# Substitutions at the interface between a 90-residue minibinder and a 4-vinyl reductase domain protein

The target is a 4-vinyl reductase (4VR) domain-containing protein from an unclassified member of Candidatus Bathyarchaeota. The sequence used may be one domain of a longer protein.

Target sequence: MPKHSFSFQFVTFNDMVSALELIFSPSAASVILFTAAVRCGAQSYNRMKKEFGTKEEALRRLSELKRKENWGKLTFRDVDFVKGSGKVIVADAFETIACKAEGGREAGQPCCNFLRGFLTGFLSELFEKSMTVNEEKCAGNGDEHCVFTFR

The binder is a minibinder of 90 residues. Starting design: MTKKEKLVELIAQAYDVIKQARETDDPDELFELSKLLFKKAMQTLQAYKDVMDAADDGDDPAELAELRKMTVFLMIDVLEVWYSKILGNN

The two are predicted to dock like this:
Amino acid sequence: MPKHSFSFQFVTFNDMVSALELIFSPSAASVILFTAAVRCGAQSYNRMKKEFGTKEEALRRLSELKRKENWGKLTFRDVDFVKGSGKVIVADAFETIACKAEGGREAGQPCCNFLRGFLTGFLSELFEKSMTVNEEKCAGNGDEHCVFTFR
Amino acid sequence: MTKKEKLVELIAQAYDVIKQARETDDPDELFELSKLLFKKAMQTLQAYKDVMDAADDGDDPAELAELRKMTVFLMIDVLEVWYSKILGNN
């Protein structure tokens, strides 16, 4: 079920993002994606929250889930579980395919706005605070992996 | 049907698909609904473009702003359902 659905649904995601960028603008498209993704991240936390006892376990389960869903391999680094800060390295992020395929990269223009929003929503619920998540490096921008910081 | 009326009708049709997707947990039904939702989302974006391309000084700016807002909110709802329900239910 997820196998051929995965390919269709991620290809159609790229087409939808391209249409949003064309019709509204790249900056407006990023806001639309981010807003939807924050809701998705919060919903994912709420579905998952009964399955873990610690914040560390929550991050491991999130990484396992997103790998199974082919969103990417999430690796959490430098996490301060008291302050709610850290880093997420994402290998094979689903969003970078569209960025590379569009043939243009601009230095300092990371493209993973849906993933950024998703992490914002999930981590805000987990740490019970309004999180700021930035994409510091992006594989769609020529980096080896996507790297997000959260605080 | 005017371009504006077509846009509003397509938005309504897209929300009907969203409602159906929210009301079922059947993976095969969700897959078929995802195909329909994508089609309606793309038709809606094209209808929105048609309205804005035809717009001139005779149009009410507040009406055009409302149509833009409705379209943006639909796209947010489409993306939310797509990834939280259609993909996340698998």

The site on the target is mostly helical. A greasy stretch runs through F8, F13, M16, A19, L20, I23 and F24, with I32, L33 and A36 beside it. W71, in a loop, and F114 line one end. R39, Q43 and R47 form a more polar, positively charged edge.

The binder met this surface with two helices. On helix 2, F31, K35, F38, M42, L45 and Y48 lay along the greasy stretch. Helix 3 supplied residues from R68 to L87, among them D77 and E80, which both formed salt bridges with target R39. All structures and binding effects described here are computed from models, and none has been tested by experiment. Substitutions were tried in sequence, each on the working design, meaning the best design so far.

1. The first variant carried a single substitution, Y83V. On helix 3, Y83 had packed against target F13, W71 and F114, a largely aromatic pocket. The change is computed to be favorable, and V83 entered the working design. The valine still touched all three residues and added C40, while the neighboring W82 gained contact with F13. The pocket evidently accepts a smaller aliphatic side chain, but the contacts do not explain the gain.

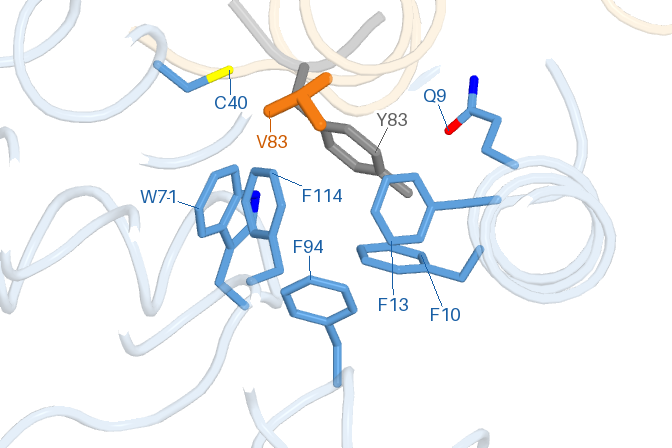
Y83V on the binder, with the old side chain in gray, the new one in orange, and target residues including F13, W71 and F114 in blue. These views use one predicted model apiece and draw its polar contacts as dashes; the text follows the consensus of the predictions, so the two can differ.

2. The next variant combined F38H + W82L + V83Y + L87F. In the working design, F38 on helix 2 packed on target T12, D15 and M16. On helix 3, W82 packed on T12, F13 and M16 and hydrogen-bonded to the backbone of Q9, V83 sat in the aromatic pocket, and L87 touched Q9, F10 and F13. The set is favored by the calculation, and all four substitutions were carried forward. H38 kept T12 and D15, and L82 made only light contact with T12 and M16. Y83 packed on Q9, F13, W71 and F114 and hydrogen-bonded to the backbone of Q9 and F13, while F87 settled on F8 and Q9. The restored tyrosine's hydrogen bonds may have contributed, but the gain belongs to the set and cannot be divided.

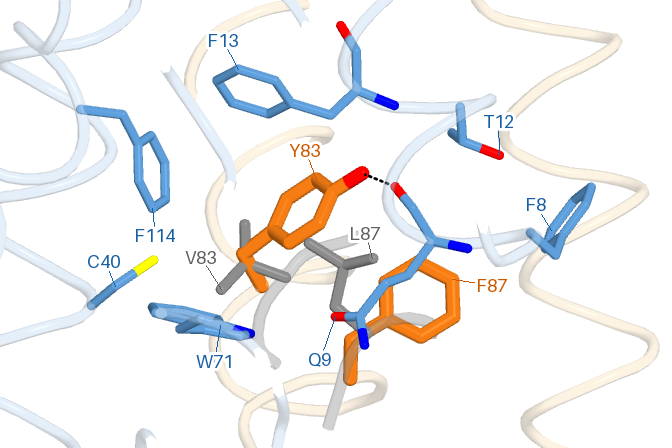
V83Y and L87F on the binder, near target residues F8, Q9, F13, W71 and F114.

3. This variant carried M75T + I76R + E80Y + N90V. M75 had packed on target L20, and I76 on I32, T35 and A36. E80 had paired its charge with R39 and hydrogen-bonded to Q43, and N90, in the terminal loop, had touched L65. The combination is expected to be a weaker binder, so the working design stood. T75 touched L20 and I32, R76 lost A36, and V90 moved to M1. Y80 packed on R39, C40 and Q43 but made neither polar link, and S84 lost its hydrogen bonds to Q43 and R47. Removing a negative charge opposite R39 is a likely cost, though four changes share the result.

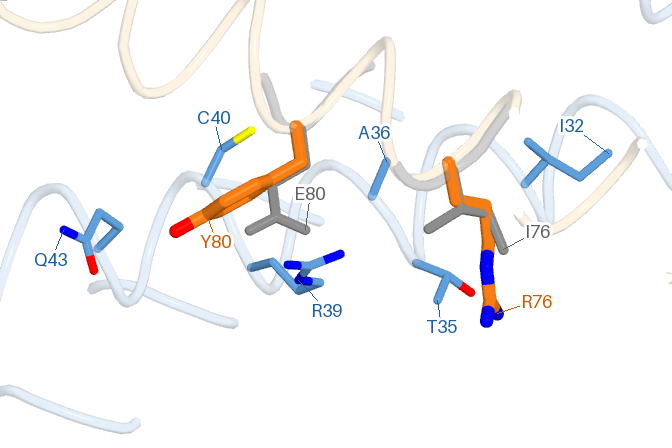
E80Y and I76R on the binder, near target residues I32, T35, R39 and Q43.

4. Here the substitutions were L79F + S84V + N89F + N90H. L79 had packed on target M16, L33 and A36. The side chain of S84 had hydrogen-bonded to Q43 and R47, N89 to R47, and N90 had touched L65. A loss is predicted, and none of the four was kept. F79 spread over F13, M16, V17, L20, L33 and F114, and F89 covered several residues, including F6 and L65. H90 hydrogen-bonded to R47. V84 kept only its backbone hydrogen bond to R47, since valine's side chain cannot form one. That lost polarity may have mattered, and the added greasy contact did not make up the difference.

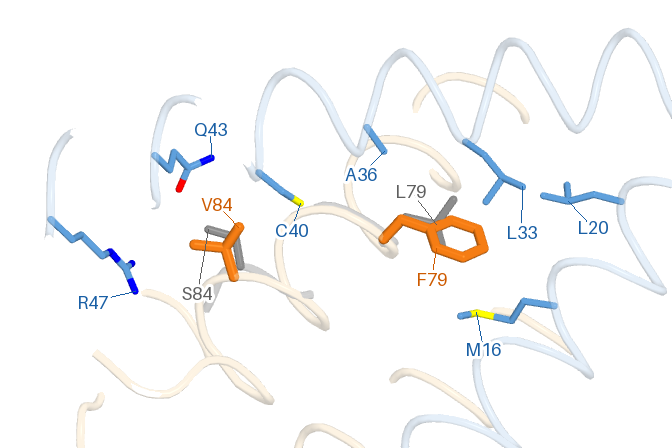
L79F and S84V on the binder, near target residues M16, L33, Q43 and R47.

5. L45N + R68Y + I76V + E80Q came next. L45, on helix 2, had packed on target L20, I23 and F24, and R68 on F24. I76 and E80 had held the contacts already described. The variant is disfavored by the calculation and was set aside. N45 kept only I23, whereas Y68 still met F24, and V76 held all of isoleucine's contacts and added R39. Q80 kept its hydrogen bond to Q43 but had no charge to pair with R39. A polar side chain in a greasy spot and the missing charge are both plausible costs, and this set cannot separate them.

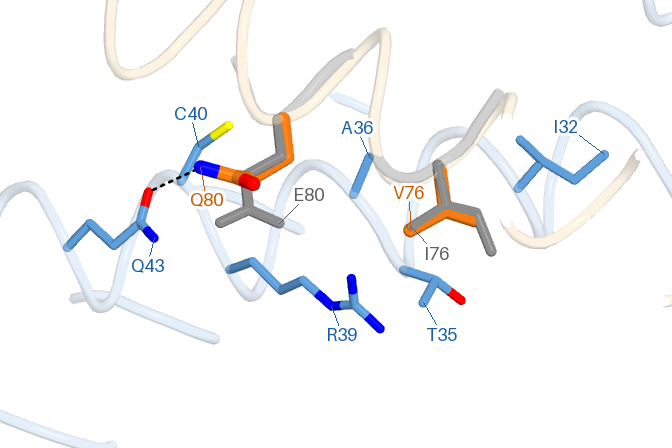
E80Q and I76V on the binder, near target residues I32, T35, A36, R39 and Q43.

6. The variant Y48P + R68L + I76H + E80Y changed four helical positions. Y48 had packed on target I23 and F24, R68 on F24, I76 on I32, T35 and A36, and E80 had bridged to R39. A large predicted loss followed, leaving the working design as it was. Neither P48 nor L68 held a steady contact with the target. H76 hydrogen-bonded to T35 but left I32, and Y80 packed near R39 without a salt bridge. Proline often disrupts helices, so P48 may have disturbed helix 2, though its share of the loss is unknown.

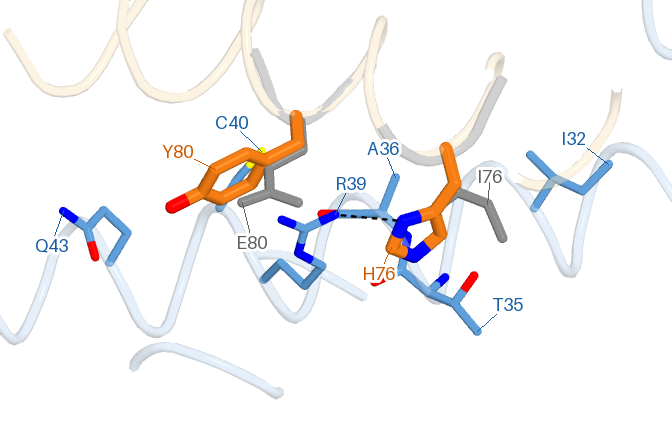
I76H and E80Y on the binder, near target residues I32, T35, A36, R39 and Q43.

7. A single substitution, I76E, tested the helix 3 position that had packed on target I32, T35 and A36. It is computed to be roughly neutral, and I76 was retained. E76 kept I32 and T35, lost A36, and formed a salt bridge with R39. The new charge pairing may have offset the lost greasy contact.

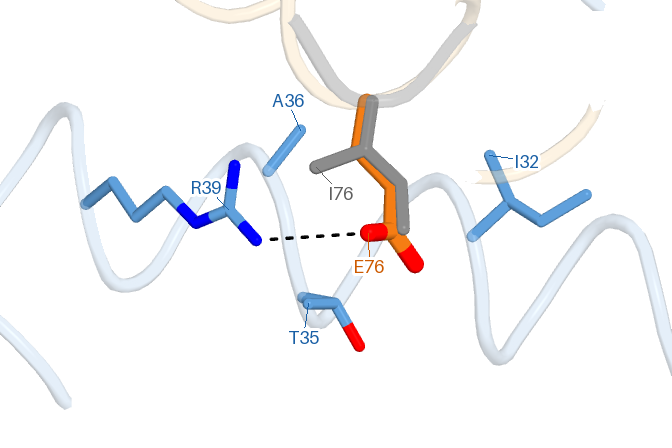
I76E on the binder, near target residues I32, T35, A36 and R39.

8. Y83M returned to the aromatic pocket, where Y83 packed on target Q9, F13, W71 and F114 and hydrogen-bonded to the backbone of Q9 and F13. The calculation gives no clear change, and Y83 stayed. M83 held F13, W71 and F114 and reached F94, but it lost Q9 and both hydrogen bonds. Flexible, greasy methionine probably recovered in packing what it gave up in polar contact.

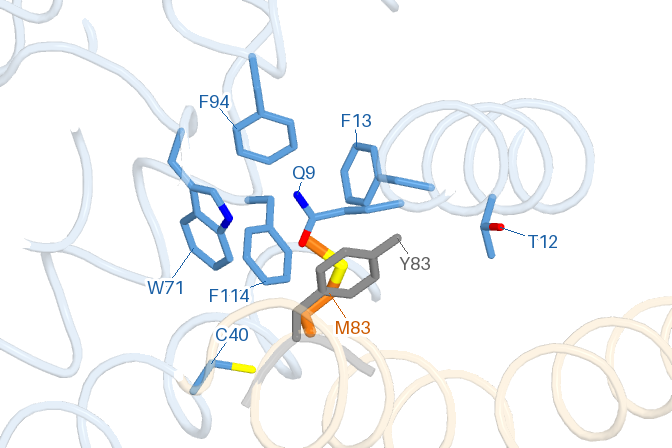
Y83M on the binder, near target residues Q9, F13, W71, F94 and F114.

9. G88F placed a large aromatic side chain in the loop after helix 3, where G88 had made only a backbone hydrogen bond to target R47. The predicted effect is close to nil, and the glycine remained. F88 kept that hydrogen bond and packed on F10, E69, W71 and F94. Meanwhile H38 lost D15 and Y83 lost W71, which may have canceled the new contacts.

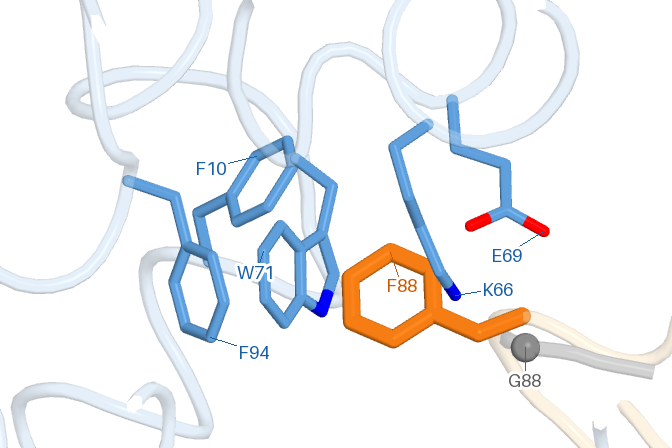
G88F on the binder, near target residues F10, E69, W71 and F94.

10. This variant joined F31Y + K35D + L79A + N90R. F31 and K35, on helix 2, had both packed on target F8, L79 on M16, L33 and A36, and N90 on L65. It is expected to be a weaker binder, and no change was adopted. Y31 shifted to H4, and D35 found no steady partner. A79 retained only M16, while R90 made a backbone hydrogen bond to R47. Alanine is probably too small to fill leucine's place, although the other three changes may also have counted.

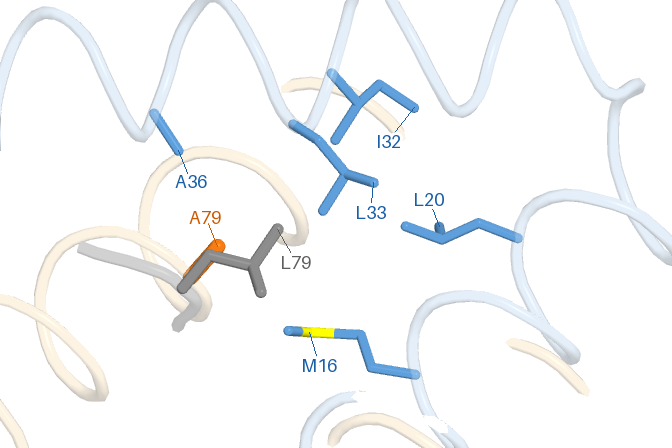
L79A on the binder, near target residues M16, L33 and A36.

11. A41V + M75L + D77N + L82V followed. A41 had only grazed target M16, M75 had packed on L20, D77 had formed a salt bridge with R39, and L82 had lightly touched T12 and M16. The variant is computed to be strongly unfavorable and was not adopted. V41 packed on M16, and L75 on L20 and F24. N77, however, scarcely met R39, and V82 had no steady contact. L45 also lost L20 and F24. Asparagine carries no charge to pair with R39, a likely part of the loss but not provably the main one.

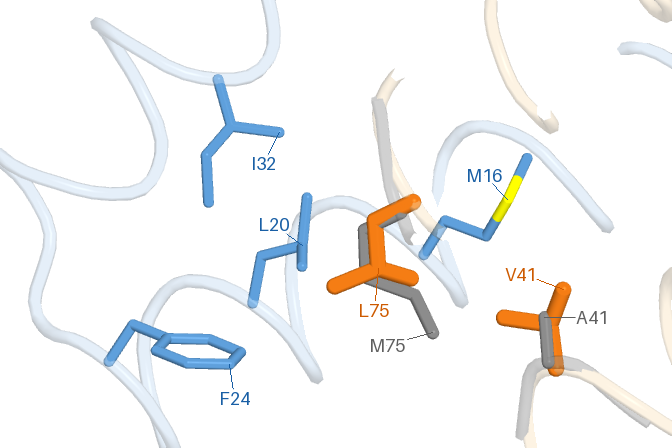
M75L and A41V on the binder, near target residues M16, L20 and F24.

12. Y48W + L79M + E80D + F87M altered one residue on helix 2 and three on helix 3. Y48 had packed on target I23 and F24, L79 on M16, L33 and A36, and F87 on F8 and Q9, while E80 had bridged to R39. A large loss is predicted, and the working design was unchanged. W48 kept only F24, M79 exchanged L33 and A36 for F13, and M87 left F8 for F10 and W71. D80 still hydrogen-bonded to Q43 but lost the salt bridge. Aspartate has glutamate's charge on a shorter side chain, which may explain that particular loss.

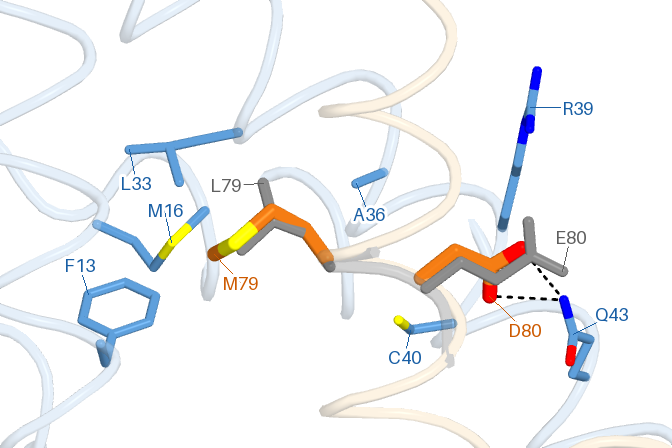
L79M and E80D on the binder, near target residues F13, M16, L33, R39 and Q43.

13. The next set was R68M + L79M + Y83W + F87D, all on helix 3. R68 had packed on target F24, L79 on M16, L33 and A36, Y83 in the aromatic pocket, and F87 on F8 and Q9. The combination is disfavored by the calculation and went no further. M68 only brushed F24, and M79 again lost L33 and A36. W83 packed on Q9, T12, F13 and F114 but lost W71 and the tyrosine's hydrogen bonds. D87 had little contact left, and a charged side chain is a poor match for greasy F8, one possible cause among several.

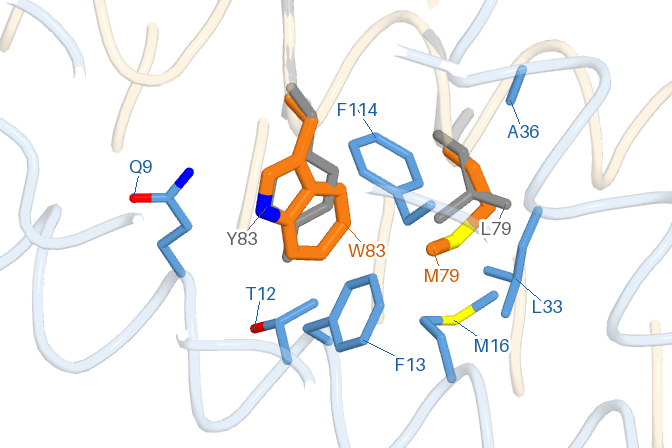
Y83W and L79M on the binder, near target residues Q9, F13, M16, L33 and F114.

14. Y83W was then tried alone, replacing the tyrosine that packed on target Q9, F13, W71 and F114. It is computed to be about equal to the working design, which kept Y83. W83 held all four contacts, added T12, and hydrogen-bonded to Q9 itself rather than to the backbone of Q9 and F13. Another large aromatic ring apparently suits this pocket, so the preceding loss probably owed more to the other substitutions.

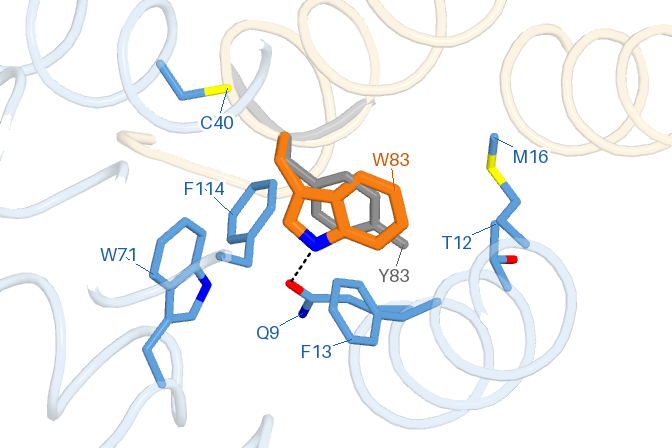
Y83W on the binder, near target residues Q9, T12, F13, W71 and F114.

15. L45W enlarged a helix 2 side chain that had packed on target L20, I23 and F24. This single substitution brought a large predicted loss, and L45 was kept. W45 held I23 and gained A19 but lost L20 and F24, while the neighboring M42 lost A19. Tryptophan is probably too bulky for the space that leucine filled.

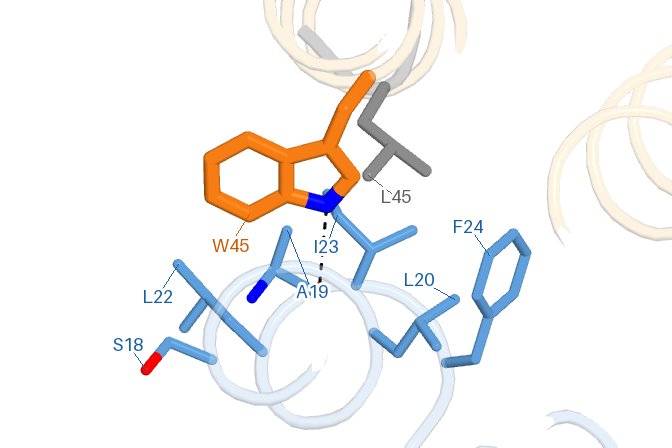
L45W on the binder, near target residues A19, L20, I23 and F24.

The overall best was therefore the working design set by the second variant. It is predicted to bind far more strongly than the starting design, from which it differs by F38H, W82L and L87F, with Y83 restored.

Final design: MTKKEKLVELIAQAYDVIKQARETDDPDELFELSKLLHKKAMQTLQAYKDVMDAADDGDDPAELAELRKMTVFLMIDVLEVLYSKIFGNN

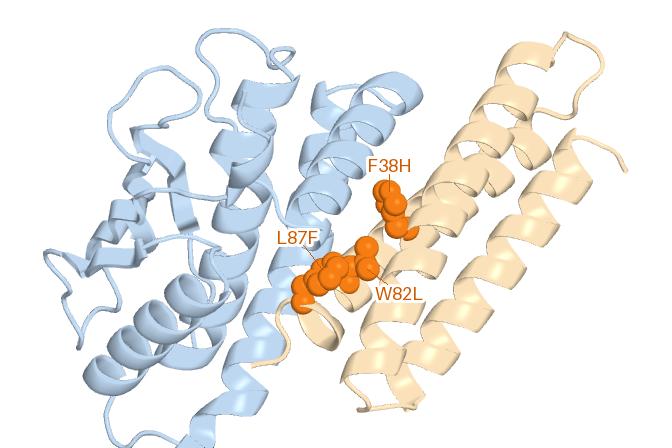
The whole final complex, with the target in pale blue, the binder in pale orange, and the side chains that differ from the start shown as orange spheres.

**What this target wants from a binder**

The predictions favor a greasy face on helix 2, joined to a helix 3 that is greasy at its center and negatively charged toward R39. The clearest single requirement is a leucine-sized side chain at position 45, against L20, I23 and F24. Tryptophan alone was strongly disfavored there, and asparagine appeared in a losing set.

Opposite R39, the predictions favor keeping D77 and E80. Every variant that replaced either lost that residue's salt bridge and ranked worse, but always alongside other changes. Likewise, L79 against M16, L33 and A36, Y48 against I23 and F24, and F87 against F8 and Q9 were replaced only in losing sets after F87 was introduced. Keeping them is sensible but not proven residue by residue. S84, with its hydrogen bonds to Q43 and R47, also seems worth keeping, on the evidence of one combined variant.

Some positions are more forgiving. Position 83 needs a side chain that packs against F13 and F114, and tyrosine, tryptophan and methionine were nearly equivalent in the later design. Position 76 accepted glutamate as well as isoleucine, and position 88 tolerated phenylalanine. H38 and L82 belong to the best design, but their separate effects are unknown.

The predictions advise against bulky or polar side chains at position 45, against losing negative charge near R39, and against proline within helix 2. They also caution that more contact does not by itself mean stronger predicted binding.